User: The target is a DUF7736 domain-containing protein from Candidatus Naiadarchaeales.

Target sequence: MMNIDDEILALAEGEMREFFKERLSRVTKERKISVLKTLRKYGSNHWWNSKDTAFIARWQLYEDISIVPIDIFQEGLEELLGKKVMSHELIARQRLRKEAEAAVEQFDNGVLPRRKNQKEVDKIIKKAIAELRRMKRKRGVIPFEIEKNWGEIERP

Starting minibinder: MSYEERSKKVFKNLFLSFAELAKEHGYPEEEAAELLENPPESPKELVKVFKKALKKIKKKGNKKNYEELKKKVKELLKLFNEFFGDEFEDFE

Predicted structure:
């Protein structure tokens, strides 16, 4: 039988797992229950494990329970919004949500097609990986890191 | 980043944000500058700074600024307690 700490830690990876270990020793049982309940809402979509802080911020912004370190949330918002976000502004969730929605819409209109389905996205990613491998092979090196980092781009 | 390094960064950012918020609510700029030169070094010291600033704004007779700042500070401390493990004490 897992205790609540083990259940929470099983959902975290890498640096986020190390943060959870430290945080869990400092919070009440009620807080732990709220965190676990929130993490379980997302099934296999563990957005808190992403290495893309702007991606994390897009999910955390709509979650009342703080899952990630607040500095990661703040940094991700700054990346998403393209401006400095002071710590006291973090309590103004509705305004931040409006700003984030506008920023995402501008991004979608200028960078990526809005209607790509998962199969089409997978094809684009596979082609990009193949092209990168072809370019690196001409130089005589296939960077192991490209395959690892490409997996992060595919994460929801 | 270690938990200690993260905690120090978060604490510093919280204090800087409070200084700006207090100035927006009538706290004297000269005294805010003195706070920035001699920052609190613990959550308990930070809460004491919050209380002193609120008391000064209340003495100036601006109840609206006092009530608004007090509400925002209490919400801000609650938000940050998730990172510091409830180390920021509530106050009246």
């Amino acid at each position: 039988m897992m205790n609540i700490d083990d259940e929470i830690l099983a959902l975290a990876e890498g640096e986020m797992r190390e943060f959870f270990k430290e945080r869990l020793s400092r919070v009440t049982k009620e807080r732990k229950i709220s965190v676990l309940k929130t993490l379980r809402k997302y099934g296999s979509n563990h957005w808190w494990n992403s290495k893309d802080t702007a991606f994390i911020a897009r999910w955390q912004l709509y979650e009342d329970i703080s899952i990630v370190p607040i500095d990661i949330f703040q940094e991700g918002l700054e990346e998403l919004l393209g401006k400095k976000v002071m710590s006291h502004e973090l309590i103004a969730r509705q305004r931040l949500r409006k700003e984030a929605e506008a920023a995402v819409e501008q991004f979608d209109n200028g960078v990526l097609p809005r209607r790509k389905n998962q199969k089409e996205v997978d094809k684009i990613i596979k082609k990009a990986i193949a092209e990168l491998r072809r370019m690196k092979r001409k130089r005589g090196v296939i960077p192991f890191e490209i395959e690892k980092n490409w997996g992060e781009i595919e994460r929801p | 980043m270690s938990y200690e390094e993260r905690s120090k960064k978060v604490f510093k950012n919280l204090f800087l944000s409070f200084a700006e918020l207090a100035k927006e609510h009538g706290y004297p700029e000269e005294e805010a500058a003195e706070l920035l030169e001699n920052p609190p070094e613990s959550p308990k010291e930070l809460v004491k700074v919050f209380k002193k600033a609120l008391k000064k704004i209340k003495k100036k007779g601006n109840k609206k600024n006092y009530e608004e700042l007090k509400k925002k500070v209490k919400e801000l401390l609650k938000l940050f307690n998730e990172f510091f493990g409830d180390e920021f004490e509530d106050f009246e």

Expert: All structures and binding effects discussed here are computed, not measured.

User: What happens with E24M and L76F?

Expert: The predicted effect is strongly negative, so the starting design stays as the reference. In it, E24 in helix 1 only grazes target H88, while L76 in helix 4 rests against target H88 and I91. A phenylalanine may crowd that spot, but the candidate has no reliable bound structure, and the two mutations cannot be separated.

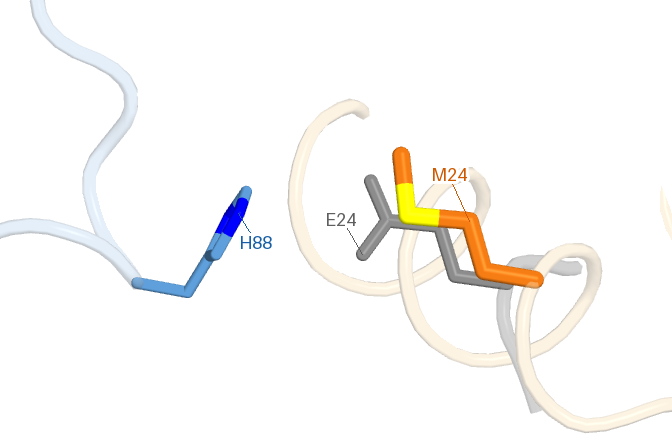
E24M near target H88, with the old side chain in gray, the new one in orange and target residues in blue. Only one of the repeated predictions is pictured each time, with dashes for its possible hydrogen bonds; the text goes by what most predictions agree on, which may be fewer bonds.

User: How about R6H with L79W?

Expert: The modelled interface improves, and this becomes the reference. In helix 1, R6 forms salt bridges with target E15 and D71. H6 gives these up, but hydrogen-bonds to D71 and lies against P69 and I72. In helix 4, L79 touches target I70 and L90, whereas the larger W79 spans I70, F73, I91 and R93. Binder K9 and N13 also gain contacts, while binder D86 loses its salt bridge to target R31. Broader packing may outweigh the lost charge pairs, though neither mutation can be credited alone.

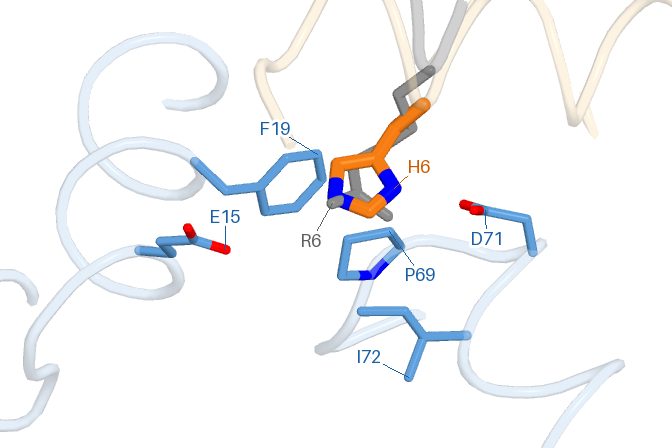
R6H with target E15, F19, P69, D71 and I72.

User: Next, H6S, V10Y and S17T?

Expert: These are predicted to impair binding severely and are dropped. All lie in helix 1, where H6 and V10 cover the target around I70 and D71, and S17 hydrogen-bonds to target S87 and H88. Serine could leave a gap at position 6, while tyrosine and threonine could crowd their sites. With no dependable placement of the binder, these remain guesses.

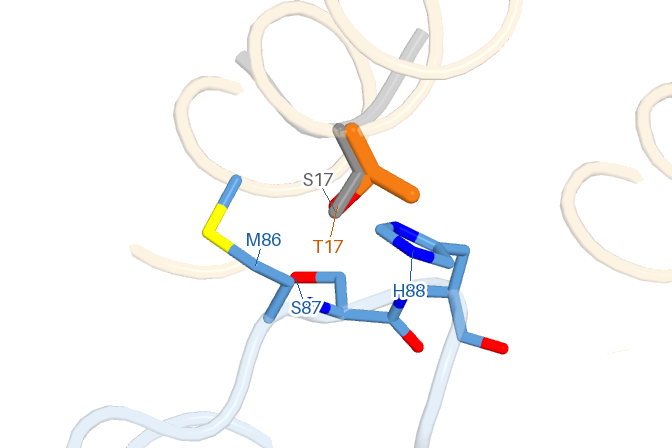
S17T with target M86, S87 and H88.

User: What does E87G do?

Expert: It is computed to be favorable and is carried forward. Binder position 87, in the loop after helix 4, makes no lasting target contact with either residue, although binder N13 now packs against target Q74. Glycine removes a charge and frees the backbone, which might help the binder settle, but the local contacts do not explain the gain.

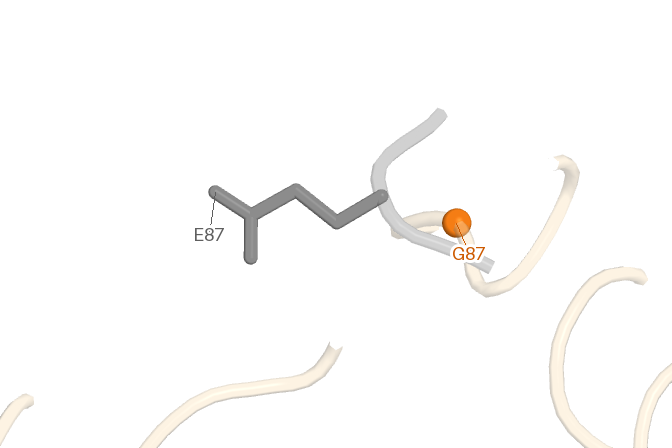
E87G, with no target residue close enough to draw.

User: And Y3F, N13R and F88Q together?

Expert: The modelled interaction gets much weaker, so the reference stands. At the start of helix 1, F3 keeps the packing of Y3 on target F19, E22, R23 and R26. R13 trades the hydrogen bond from N13 to target Q74 for a salt bridge with E78. Binder loop position 88 has no persistent target contact either way. The binder shifts and its W79 leaves target I91, but the responsible mutation is unclear.

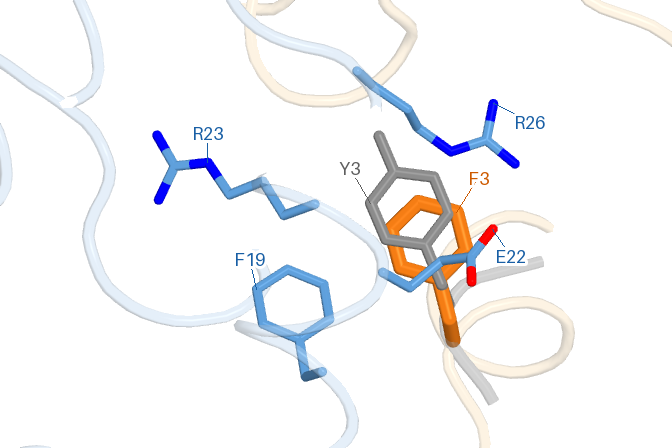
Y3F with target F19, E22, R23 and R26.

User: What about L14H alone?

Expert: The predicted effect is sharply negative, and L14 stays. This helix 1 leucine only brushes target S87, and the candidate yields no trustworthy complex. So slight a contact hardly explains the loss. Perhaps the leucine supports the binder's own hydrophobic packing, where a polar histidine would fit poorly.

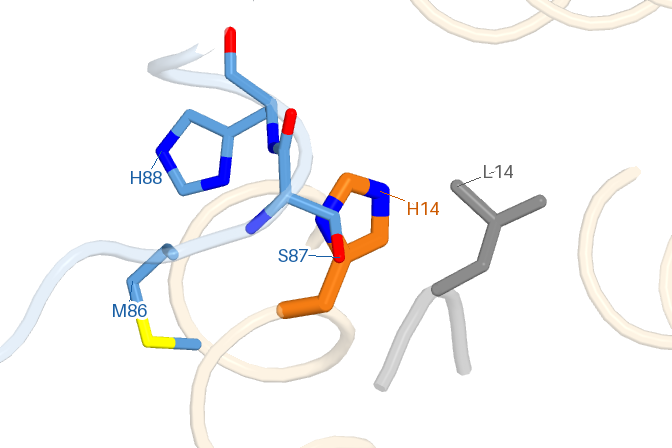
L14H with target M86, S87 and H88.

User: How does D90S fare?

Expert: The modelled interaction is essentially unchanged, and the mutation is not kept. Position 90 lies in the binder's terminal loop, where neither aspartate nor serine stays in contact with the target.

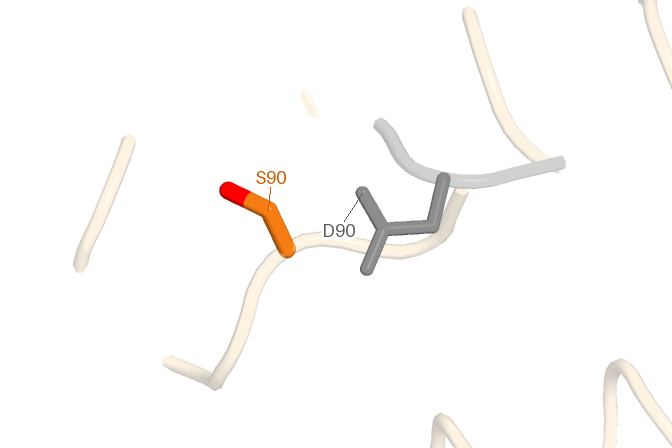
D90S, with no target residue within drawing range.

User: What comes of Y3F, F80Y and F83N?

Expert: The predicted effect is about neutral, so the reference remains. F3 again keeps the packing of Y3. In helix 4, F80 lies against target I70, S87 and L90, while Y80 only skims I70. F83 reaches target Q60, D64, I65, S66, I70 and F73; the smaller N83 retains S66 and I70 and hydrogen-bonds to the backbone of V68 and I70. The binder shifts, moving W79 off target I91 and onto I70 and F73. These new contacts may offset the lost aromatic packing.

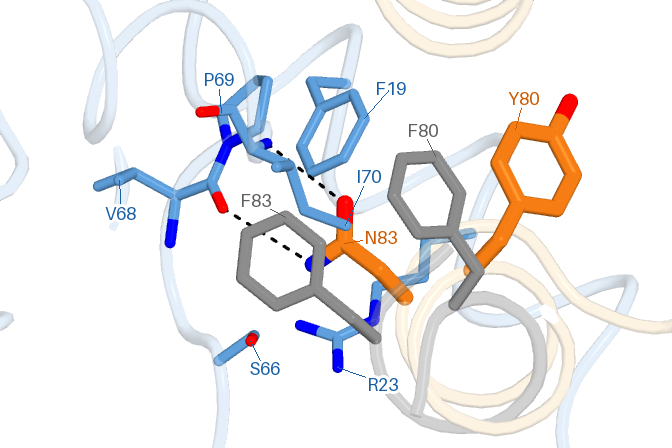
F83N and F80Y with target F19, R23, S66, V68, P69 and I70.

User: Now Y3L, V10Y and E20Q?

Expert: The modelled interface deteriorates badly, and none is retained. In the reference's helix 1, Y3 covers the target patch around F19, V10 sits on target I70 and D71, and E20 is marginal to target M86 and H88. The candidate has no credible docked arrangement. That is also true of the earlier candidate with V10Y, suggesting limited room there, although other mutations accompany it in both.

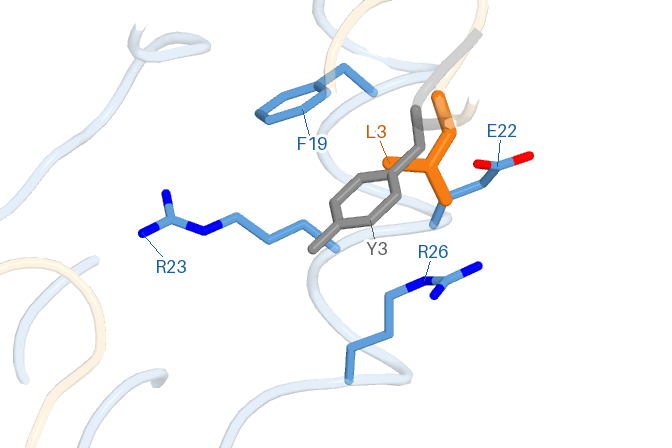
Y3L with target F19, E22, R23 and R26.

User: And Y3L by itself?

Expert: It is computed to be unfavorable, though less so than the triple mutation, and Y3 stays. L3 still touches target F19, E22 and R26 and adds a backbone hydrogen bond to E22, but loses R23. An aromatic ring probably covers this patch of phenylalanine and long charged side chains better, since F3 preserves that contact.

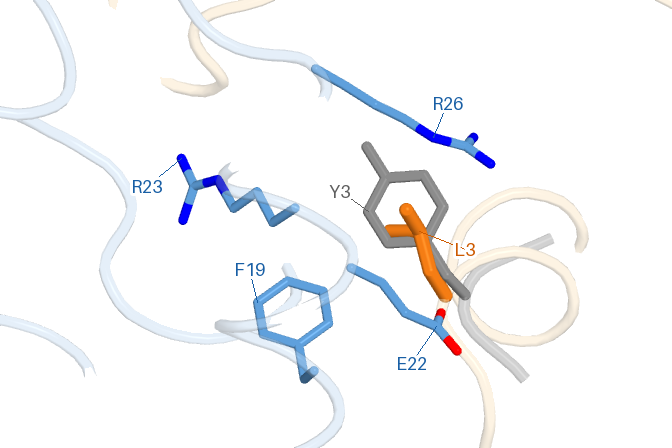
The single mutation Y3L beside target F19, E22, R23 and R26.

User: What about N13R, L14I and F88Q?

Expert: This set is predicted to impair binding greatly and is set aside. R13 again replaces the hydrogen bond to target Q74 with a salt bridge to E78. I14, like leucine, is barely in reach of target S87, and binder Q88 makes no stable target contact. The binder moves, with its F80 losing target I70 and S87 and its F83 losing I70, so the damage may lie in helix 4 packing.

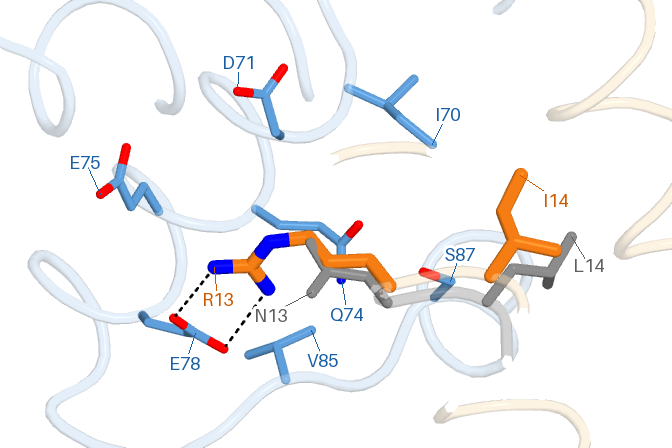
N13R and L14I with target D71, Q74, E78 and S87.

User: What if it is only N13R and L14I?

Expert: The modelled interaction still gets weaker, but less drastically, and the reference holds. R13 pairs with target E78, yet lacks the hydrogen bonds N13 makes to Q74 and, through its backbone, to S87. I14 remains peripheral. The comparison suggests that F88Q adds harm of its own, perhaps because binder F88 supports the fold.

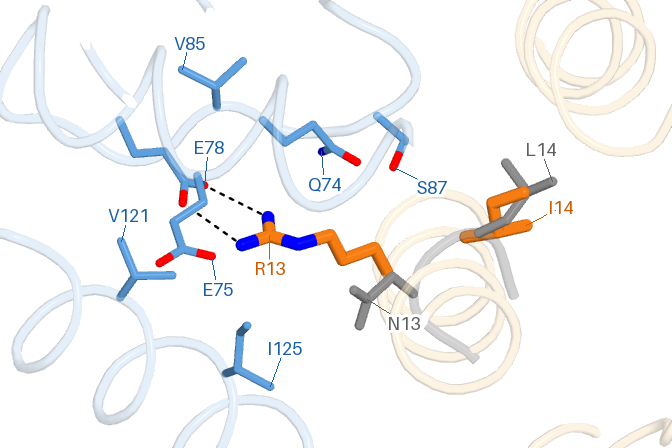
N13R and L14I with target Q74, E78, V85 and S87.

User: How do N13H and S17T turn out?

Expert: The predicted effect is heavily negative, so both are discarded. In the reference, N13 and S17 are a helical turn apart and hydrogen-bond to target Q74, S87 and H88. A histidine ring or threonine's extra methyl could upset that close polar fit. No convincing complex emerges to show which matters.

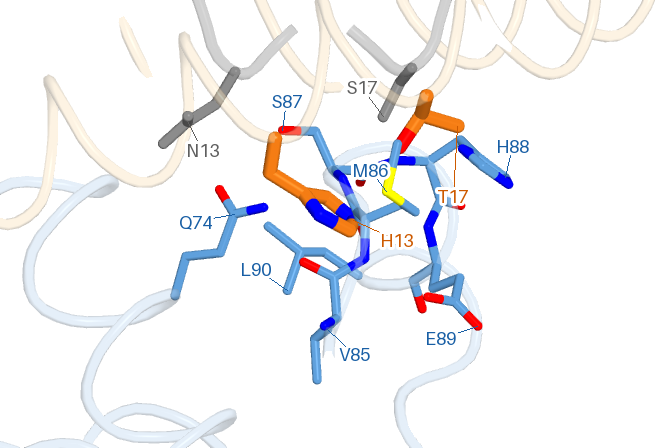
S17T and N13H with target Q74, M86, S87 and H88.

User: What about E75M, F83Y and F84K?

Expert: The combination is predicted to improve binding and becomes the reference. Y83 keeps the packing of F83 on target D64, I65, S66, I70 and F73, and adds a hydrogen bond to Q60, as its hydroxyl allows. K84 still touches target I70, while its backbone hydrogen bond switches from R23 to R31. Binder M75, like the glutamate before it, only grazes target I91. The bond to Q60 is a plausible contributor, but these helix 4 mutations arrive together and the binder also shifts.

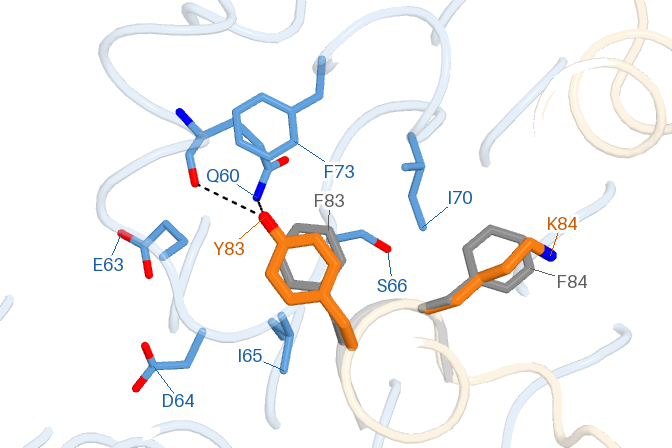
F83Y and F84K with target Q60, D64, I65, S66, I70 and F73.

User: What do K72I and Y83K give?

Expert: The modelled interface deteriorates markedly, and the reference is kept. Binder position 72 in helix 4 has no sustained target contact before or after. K83 loses the packing and hydrogen bonds of Y83 and merely brushes target R23 and R26, with the binder docking differently. A flexible, charged lysine probably suits the partly hydrophobic site poorly, though K72I could contribute.

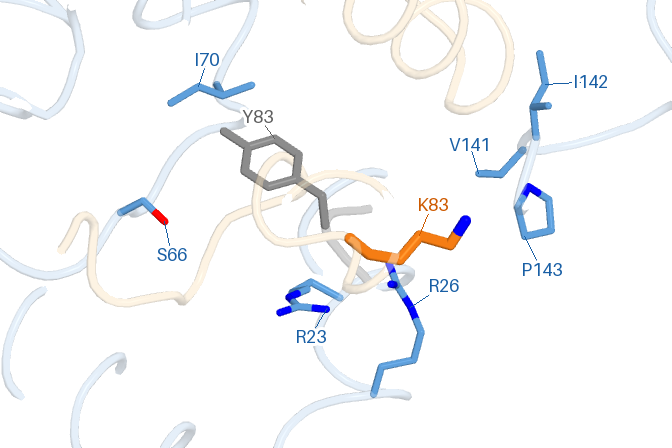
Y83K with target R23, R26, S66 and I70.

User: And E82A?

Expert: It is computed to be very unfavorable, so E82 remains. Alanine keeps this helix 4 position's backbone hydrogen bond to target R31. However, binder Y83 loses backbone hydrogen bonds to target R31 and S66, and binder F80 loses target S87. The glutamate may help position the helix end, perhaps through attraction to nearby arginines.

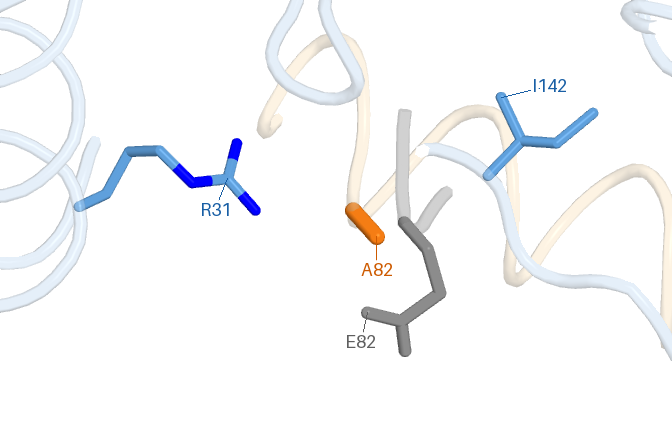
E82A with target R31 and I142.

User: How about K71F, K72L and D86K?

Expert: The modelled interaction gets far weaker, and these are not adopted. Binder K71 and K72 in helix 4 have no regular target contact, while loop residue D86 lies against target R26. Lysine there could repel the arginine, and the new hydrophobic residues could disturb the binder itself. The bound structure is too uncertain to tell.

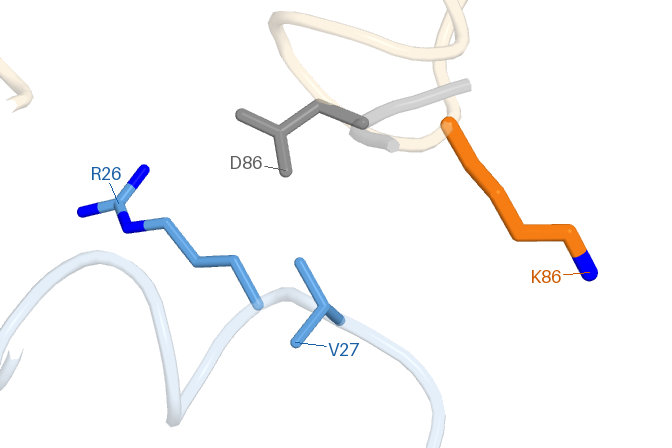
D86K with target R26 and V27.

User: What happens with N13I, L76E and Y83N?

Expert: The predicted effect is strongly negative, leaving the reference in place, and no reliable complex is found. I13 cannot make the side-chain hydrogen bond of N13 to target Q74. E76 would put a charge where L76 meets target H88 and I91, and N83 lacks the ring of Y83. Since N83 appears in an earlier neutral candidate, it may not be the main cause.

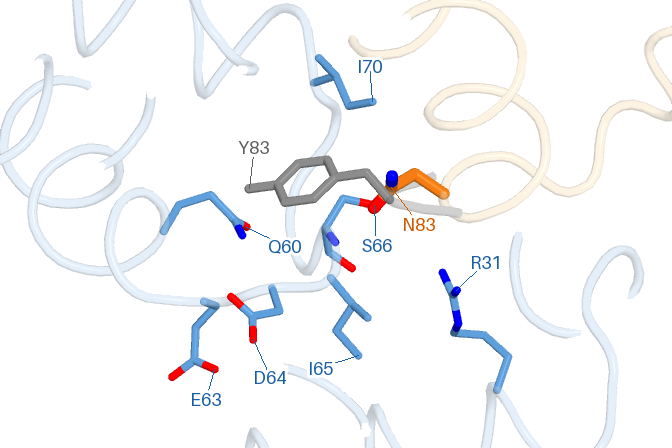
Y83N with target R31, Q60, D64, I65, S66 and I70.

User: Which design is best overall, and what does this target want?

Expert: The best carries R6H, E75M, L79W, F83Y, F84K and E87G. It is predicted to bind far better than the start, with a confidently modelled interface.

Final sequence: MSYEEHSKKVFKNLFLSFAELAKEHGYPEEEAAELLENPPESPKELVKVFKKALKKIKKKGNKKNYEELKKKVKMLLKWFNEYKGDGFEDFE

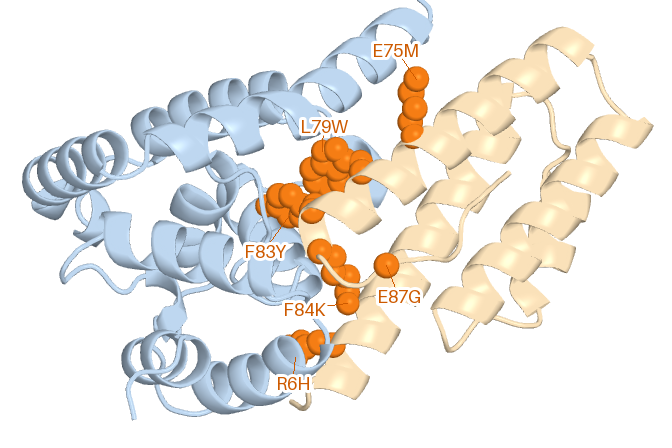
The final complex, with the target pale blue, the binder pale orange and side chains that differ from the start as orange spheres.

In helix 1, the predictions favor an aromatic residue at position 3 over target F19, R23 and R26, histidine at 6 and compact valine at 10 beside target D71, and small polar N13 and S17 for hydrogen bonds to target Q74, S87 and H88.

In helix 4, they favor hydrophobic L76, W79 and F80 against target I70, S87, H88, L90 and I91, and tyrosine at 83, packing around target S66 and bonding to Q60. Several of these preferences rest on combined mutations. They also favor binder E82 near target R31 and glycine at loop position 87.

The clearest things to avoid, by these predictions, are Y3L, L14H and E82A. More tentatively, they argue against extra bulk at 10, 13 or 17, lysine at 83 or 86, and replacing binder F88, even though it has no lasting contact with the target.